# Designing a minibinder against a DinB family protein

A loop tryptophan stands out among the histidines and tyrosines of the binding site on this target, a DinB family protein from Myroides pelagicus. An 87-residue minibinder meets the site with helix 1, helix 3 and a C-terminal loop. All structures and outcomes here are computed predictions, untested by experiment.

Target sequence: MTIMKHDYYISLTANTSVLQMLTDRIVIVNDLFDKIETFDKWSYTYAEGKWTIKQLIQHLIDCERIFSFRVLHIIRHDKTPLFGFDENVYAEFGTAEIGETEDLKNEYLALMRSIYFMYKRLSREELAIRAQIIDYEISIEEIGLMMAGHCLHHLRVIEEIYL

Starting binder: MDEKLREYLREVVHALHKSDLSQEEKEEVFKETMKEALEVILNDPDSSPASKAEKLKDLARRAILYEFELFFDDQDNPDKAFKSSSS

The two are predicted to dock like this:
């Protein structure tokens, strides 16, 4: 099956507004954090070559920093090119295993709140702005839905496969 | 979904990830596992038809999730297409 990941992740948010999704996912993330603590599985992985739960959370943070930068770039009408990233290199040099788990949790919570407020201020016209991202075109609204859907996908991976 | 069935499915997924099986062999084991899970749900004498229907919906959602985890990605990047993971 050949499908673009951003389209799949957007599809996970069907029938919910972008602001509602960006709020609702924060509650879901917090609830999952409590389950991970209960199972004592922050550093757990189920197979060699798969990320630990900490690394998965770091991956979510890294992606949403990049995607929210793209939102900023586009809504500021900056026409300079947007670039991709190498998720494997990001994971290799990631800092999820450095420092306290509580700091990782608070980092993601702060980032998610920041993204929510970025979207809260957008007009309907701004949400409809479309831009080219490397190999695909996407609207500001769709980037927000993609971030939420990507988050929800990985929370389900953690809950159903890791926990 | 029954907790024992959930644990069984999770264990099979973990074993397939660790295995040296080809992608085709992993796909066959995965199909057999989903068929077994379907039969466990359908043949449960203690479940109502409505309960069975709900469990089948949950199995379908899990099958999609397991398929992506097993066969399409080692590492995720939302900018990319889904690709089969092959050894």
């Amino acid at each position: 099956m050949t499908i673009m990941k951003h389209d799949y992740y957007i599809s996970l948010t069907a029938n919910t507004s972008v602001l509602q999704m960006l709020t609702d996912r924060i509650v879901i993330v917090n609830d999952l954090f409590d389950k991970i603590e209960t199972f004592d599985k922050w550093s757990y992985t189920y197979a060699e070559g798969k990320w630990t739960i900490k690394q998965l959370i770091q991956h979510l943070i890294d992606c949403e920093r990049i995607f929210s930068f793209r939102v900023l770039h586009i809504i500021r009408h900056d026409k300079t090119p947007l670039f991709g990233f190498d998720e494997n290199v990001y994971a290799e040099f990631g800092t999820a295993e450095i420092g306290e788990t509580e700091d990782l949790k608070n980092e993601y919570l702060a980032l998610m709140r920041s993204i929510y407020f970025m979207y809260k201020r957008l007009s309907r016209e701004e949400l409809a702005i479309r831009a080219q991202i490397i190999d695909y075109e996407i609207s500001i609204e769709e980037i927000g839905l993609m971030m939420a859907g990507h988050c929800l996908h990985h929370l389900r991976v953690i809950e159903e496969i890791y926990l | 979904m029954d907790e024992k069935l959930r644990e069984y499915l999770r264990e099979v997924v973990h074993a397939l990830h660790k295995s040296d099986l080809s992608q085709e062999e992993k796909e066959e084991v995965f199909k057999e596992t989903m068929k077994e899970a379907l039969e466990v749900i359908l043949n449960d004498p203690d479940s109502s038809p409505a309960s069975k229907a709900e469990k089948l919906k949950d199995l379908a959602r899990r099958a999609i999730l397991y398929e992506f985890e097993l066969f399409f990605d080692d590492q995720d990047n939302p900018d990319k297409a889904f690709k089969s993971s092959s050894s």

Each design is compared with the parent sequence, the best so far, and only superior designs pass their edits on. Edited residues belong to the binder, and the residues they touch belong to the target.

## Helix 3

Leu65 rests against target Arg156 and Glu160, while Glu69 bonds to Tyr46 and Lys50 and touches Val157 and Ile161. What does Leu65Glu/Glu69Asp do?

Result: The design is far inferior by the score and cannot be placed reliably. Repulsion between Glu65 and target Glu160 may contribute.

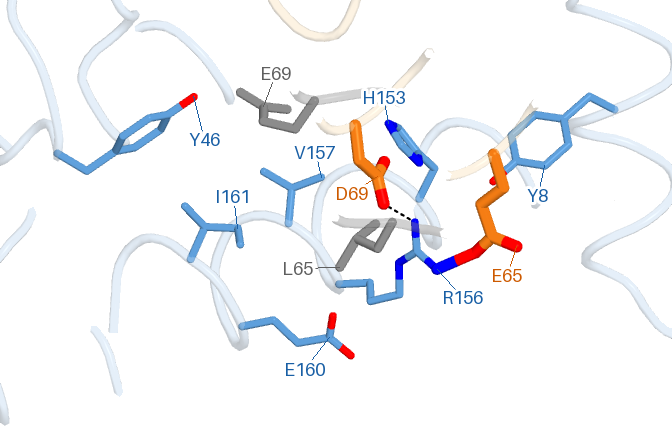
Leu65Glu/Glu69Asp near target Tyr46, Arg156 and Glu160, with old side chains gray, new ones orange and target residues blue. In every panel, a dashed line is a polar contact in that particular model; only those that persist from model to model count as bonds in the text.

Glu69 forms a salt bridge with target Lys50, and Ser87 has no lasting partner. How does Glu69Val/Ser87Asn fare?

Result: Superior by the score, it becomes the parent sequence. Val69 gives up the polar bonds but touches target Val157, and Asn87 stays free. A compact hydrophobic side chain probably suits this patch, though neither edit is tested alone.

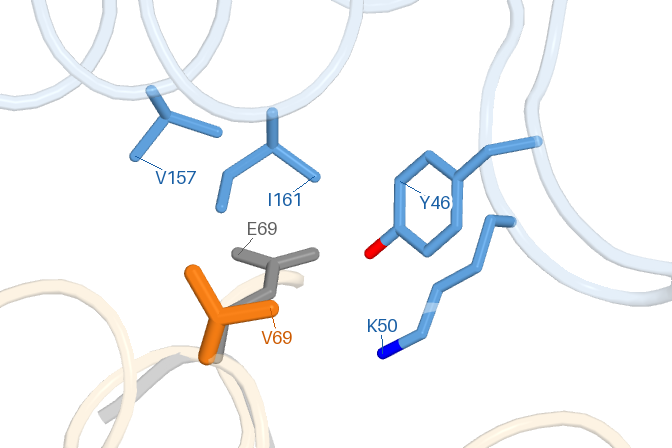
Glu69Val beside target Tyr46, Lys50, Val157 and Ile161.

## Helix 1 and the loop

His14 touches target Tyr46 and hydrogen-bonds to the Ile161 backbone, while Asp76 pairs with Lys5. What follows from His14Leu/Asp76Arg?

Result: By the score it is far inferior, with no dependable binding geometry. Leucine cannot keep the side-chain hydrogen bond, and arginine may repel target Lys5.

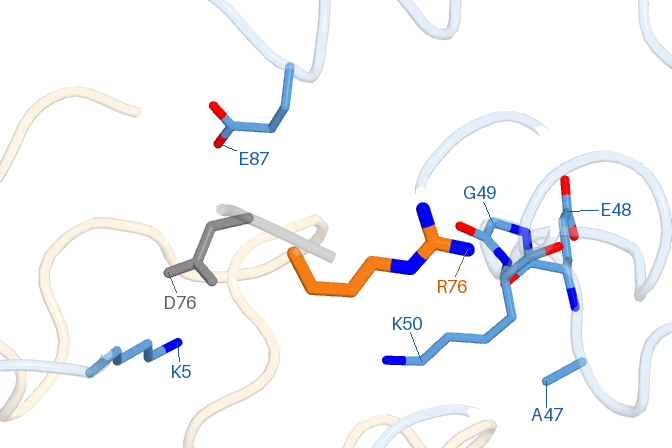
Asp76Arg laid onto the earlier design's pose, near target Lys5, Lys50 and Glu87.

Arg10 touches target Ile161, and Pro78 nestles among Tyr9, Phe67, Met146 and His150, its backbone bonded to His6. What about Arg10Gln/Pro78Glu?

Result: This pair is inferior by the score. Gln10 bonds to the backbones of target Glu160 and Ile161, and Glu78 to Tyr9, His59 and His150. Losing the His6 bond and putting a charge near target Glu87 may outweigh those gains.

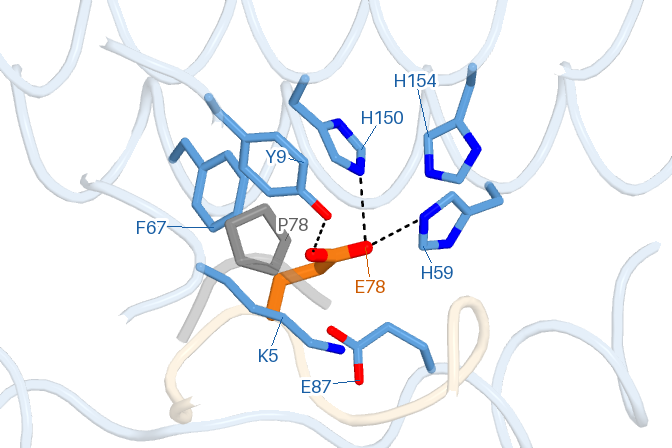
Pro78Glu among target Tyr9, His59, Glu87 and His150.

Asp76 contacts target Lys5, His59 and Glu87, while Asn77 touches Phe85 and bonds to Glu87. How does Asp76Pro/Asn77Leu compare?

Result: It is far inferior by the score, and its placement is uncertain. Lost polar bonds or a loop distorted by proline could be responsible.

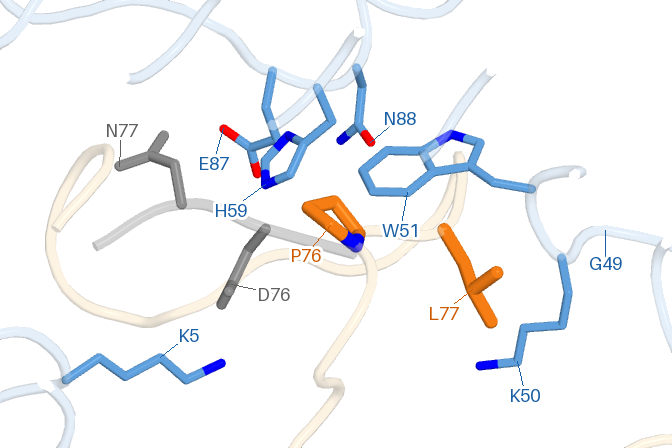
Asp76Pro/Asn77Leu overlaid on the earlier design's pose, near target Lys5, His59 and Glu87.

His14 contacts target Tyr46 and Ile161, while Asp79 pairs with Arg70 and hydrogen-bonds to Tyr136. What does His14Phe/Asp79Leu bring?

Result: The design is far inferior by the score, and no trustworthy complex emerges. Neither new side chain can hydrogen-bond, which plausibly removes two anchors.

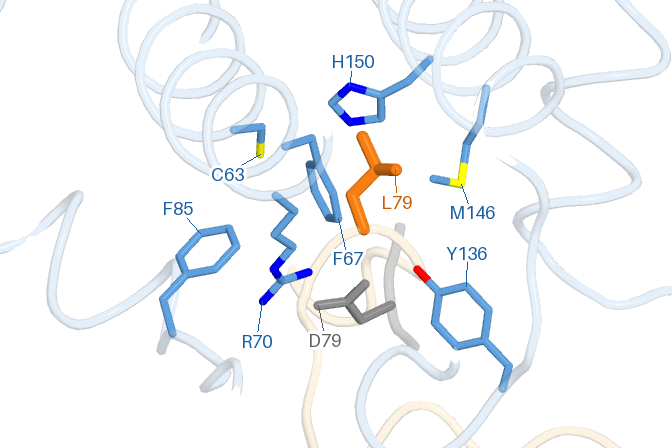
Asp79Leu near target Phe67, Arg70 and Tyr136.

## Helices 1 and 3

His17 lies against target Tyr46, Ala47 and Lys50, and Ile64 grazes Tyr8. Where does His17Ala/Ile64Leu stand?

Result: It is superior by the score, and both edits carry forward. Ala17 keeps only target Tyr46, and Leu64 has no consistent contact. Binder Asp76 gains hydrogen bonds to target Tyr9, His59 and His150, so the binder may settle differently, but the local contacts do not explain the gain.

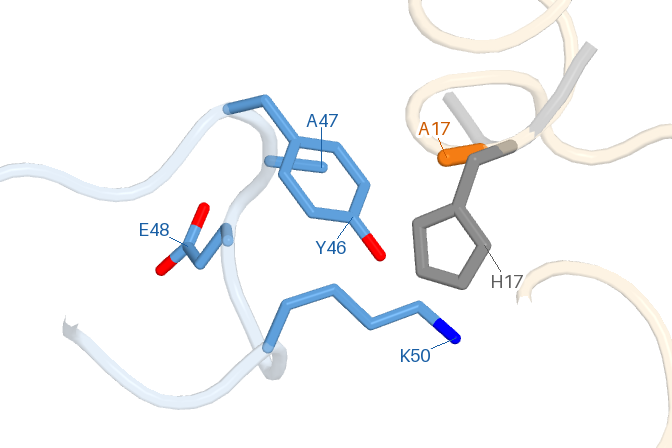
His17Ala beside target Tyr46, Ala47 and Lys50.

Arg10 now reaches target Ile161 and the Leu163 backbone, while Val69 touches Tyr46 and Val157. What happens with Arg10Ser/Val69Gln?

Result: The score marks it far inferior. Ser10 loses contact, while Gln69 bonds to target Tyr46 and Lys50 and touches Val157 and Ile161. The cost could come from lost reach at 10, added polarity at 69, or both.

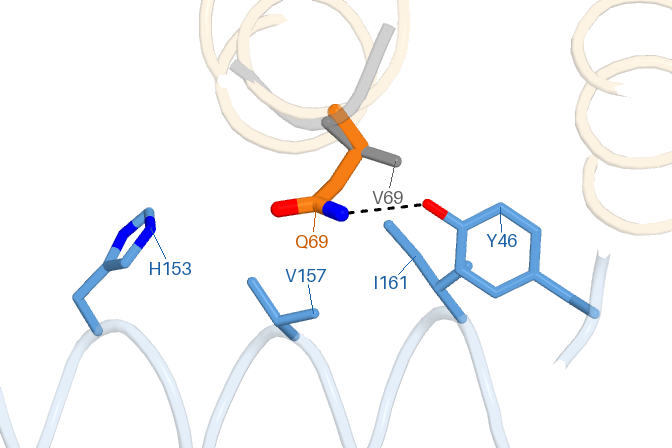
Val69Gln near target Tyr46, Val157 and Ile161.

Val69 sits by target Tyr46 and Val157, and Ala81 brushes the target's N-terminal segment. How does Val69Lys/Ala81Val do?

Result: This design is far inferior by the score. Lys69 meets target Val157 and Ile161, its backbone bonded to Lys50. Val81 touches target Thr2 and Met4, while binder Phe82 loses Met4. Charge on a hydrophobic patch is one likely cost.

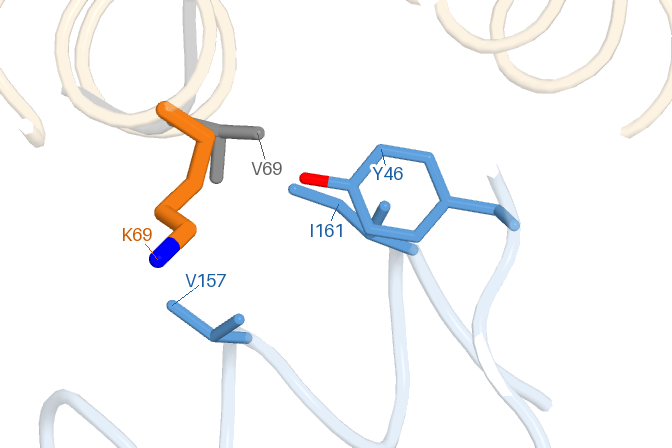
Val69Lys beside target Tyr46, Val157 and Ile161.

Arg6 forms a salt bridge with target Glu160, and Arg10 contacts Ile161 and Leu163. What is the effect of Arg6Tyr/Arg10Gln?

Result: It is about level by the score, so the parent sequence stays. Tyr6 finds no stable partner, while Gln10 touches target Ile161 and bonds to its backbone and that of Glu160. These bonds may offset the lost bridge.

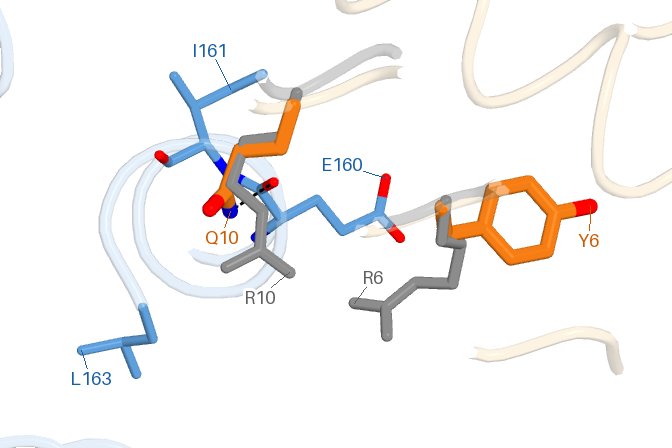
Arg6Tyr/Arg10Gln near target Glu160, Ile161 and Leu163.

## The loop and its neighboring helices

Phe72 only skims target Lys5, and Asp74 has no regular partner. Does Phe72Ala/Asp74Ser matter?

Result: It is inferior by the score, although Ser74 gains a hydrogen bond to target Glu87. The contacts leave this unexplained.

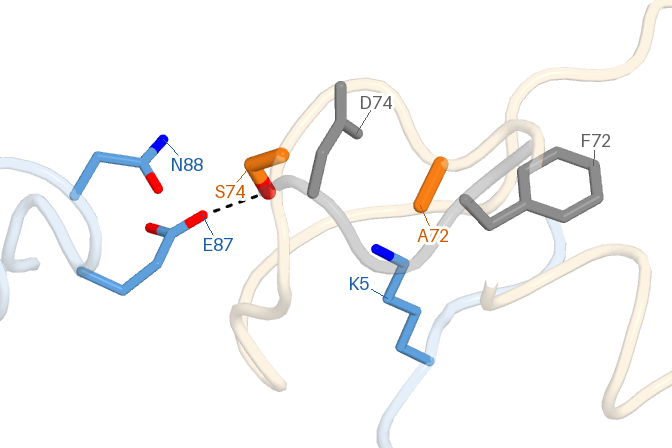
Phe72Ala/Asp74Ser near target Lys5, Glu87 and Asn88.

Phe68 touches target Tyr8, Tyr9 and His153, while Asn77 bonds to Glu87 and the Phe85 backbone. What comes of Phe68Met/Asn77Phe?

Result: The design is superior by the score and becomes the parent sequence. Met68 keeps target Tyr8 and His153, and Phe77 fits among His59, Cys63, Phe85, Glu87 and Tyr90. Filling this largely aromatic pocket may outweigh the hydrogen bonds lost at binder positions 76 and 77.

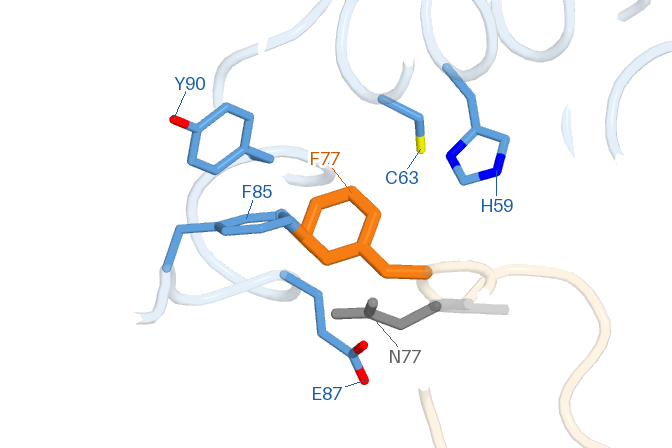
Asn77Phe among target His59, Cys63, Phe85 and Tyr90.

Lys18 touches target Ala47, and Phe77 occupies the pocket by Tyr90. How does Lys18Arg/Phe77Asn perform?

Result: By the score it is inferior. Arg18 adds a bond to the target Tyr46 backbone, while Asn77 recovers its hydrogen bonds but leaves His59, Cys63 and Tyr90. This supports a role for the ring without isolating it.

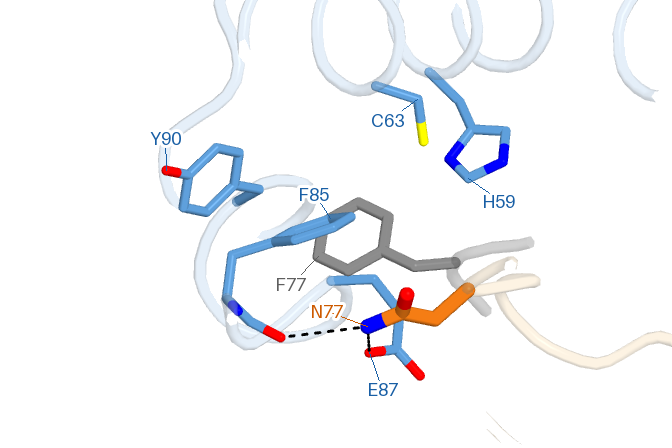
Phe77Asn beside target His59, Phe85, Glu87 and Tyr90.

Leu65 rests on target Arg156, Val157 and Glu160, and Gln75 bonds to the backbones of Gly49 and the loop tryptophan, Trp51. What does Leu65Met/Gln75Tyr yield?

Result: It proves far inferior by the score. Met65 keeps the same neighbors, while Tyr75 touches target Trp51, His59 and Ala91 without the backbone bonds. Their loss may be the main cost.

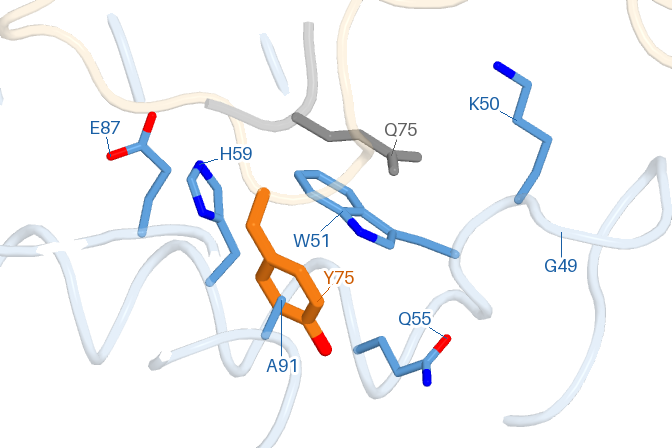
Gln75Tyr near target Gly49, Trp51, His59 and Ala91.

Gln75 holds the target's Trp51 loop, and Phe77 sits between His59 and Phe85, among others. What about Gln75Tyr/Phe77Asn?

Result: This combination is inferior by the score. Tyr75 touches target Trp51 and Ala91, and Asn77 bonds to Phe85 and Glu87. Lost backbone bonds and an emptier pocket may both contribute.

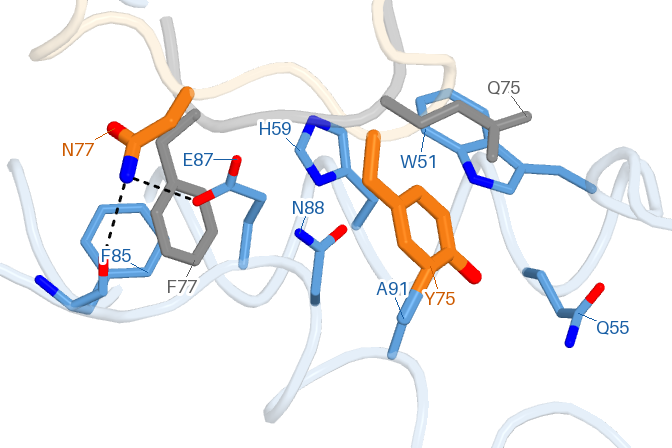
Gln75Tyr/Phe77Asn near target Trp51, Phe85, Glu87 and Ala91.

## The whole interface

The best design carries His17Ala/Ile64Leu/Phe68Met/Glu69Val/Asn77Phe/Ser87Asn. It is far superior to the start by the score, with a confidently predicted interface.

Final binder: MDEKLREYLREVVHALAKSDLSQEEKEEVFKETMKEALEVILNDPDSSPASKAEKLKDLARRALLYEMVLFFDDQDFPDKAFKSSSN

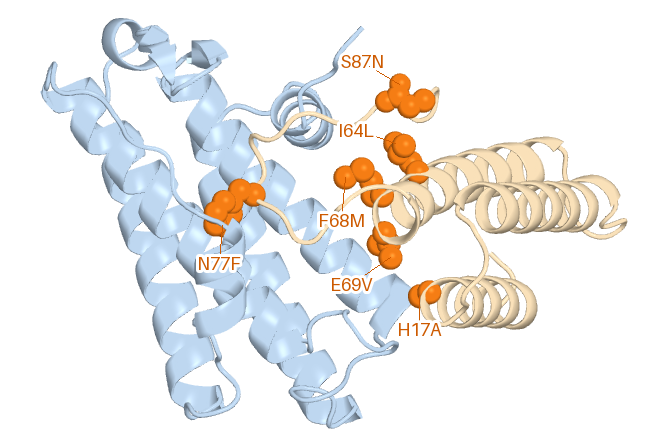
The final complex, with the target pale blue, the binder pale orange and side chains that differ from the start as orange spheres.

On helix 3, the predictions favor hydrophobic Leu65 and compact Val69 around target Val157. On helix 1, they favor His14 and a small Ala17 by target Tyr46, with arginine or glutamine at binder position 10 reaching target Ile161.

In the loop, they favor Phe77 and Pro78 in aromatic surroundings, flanked by polar anchors: Gln75 for the target Gly49 and Trp51 backbones, Asp76 for target Lys5, and Asp79 for target Arg70. Because the edits come in pairs, each preference is an inference. The predictions disfavor designs that remove these anchors, place an acid at binder position 65 or 78, or put a polar or charged side chain at 69.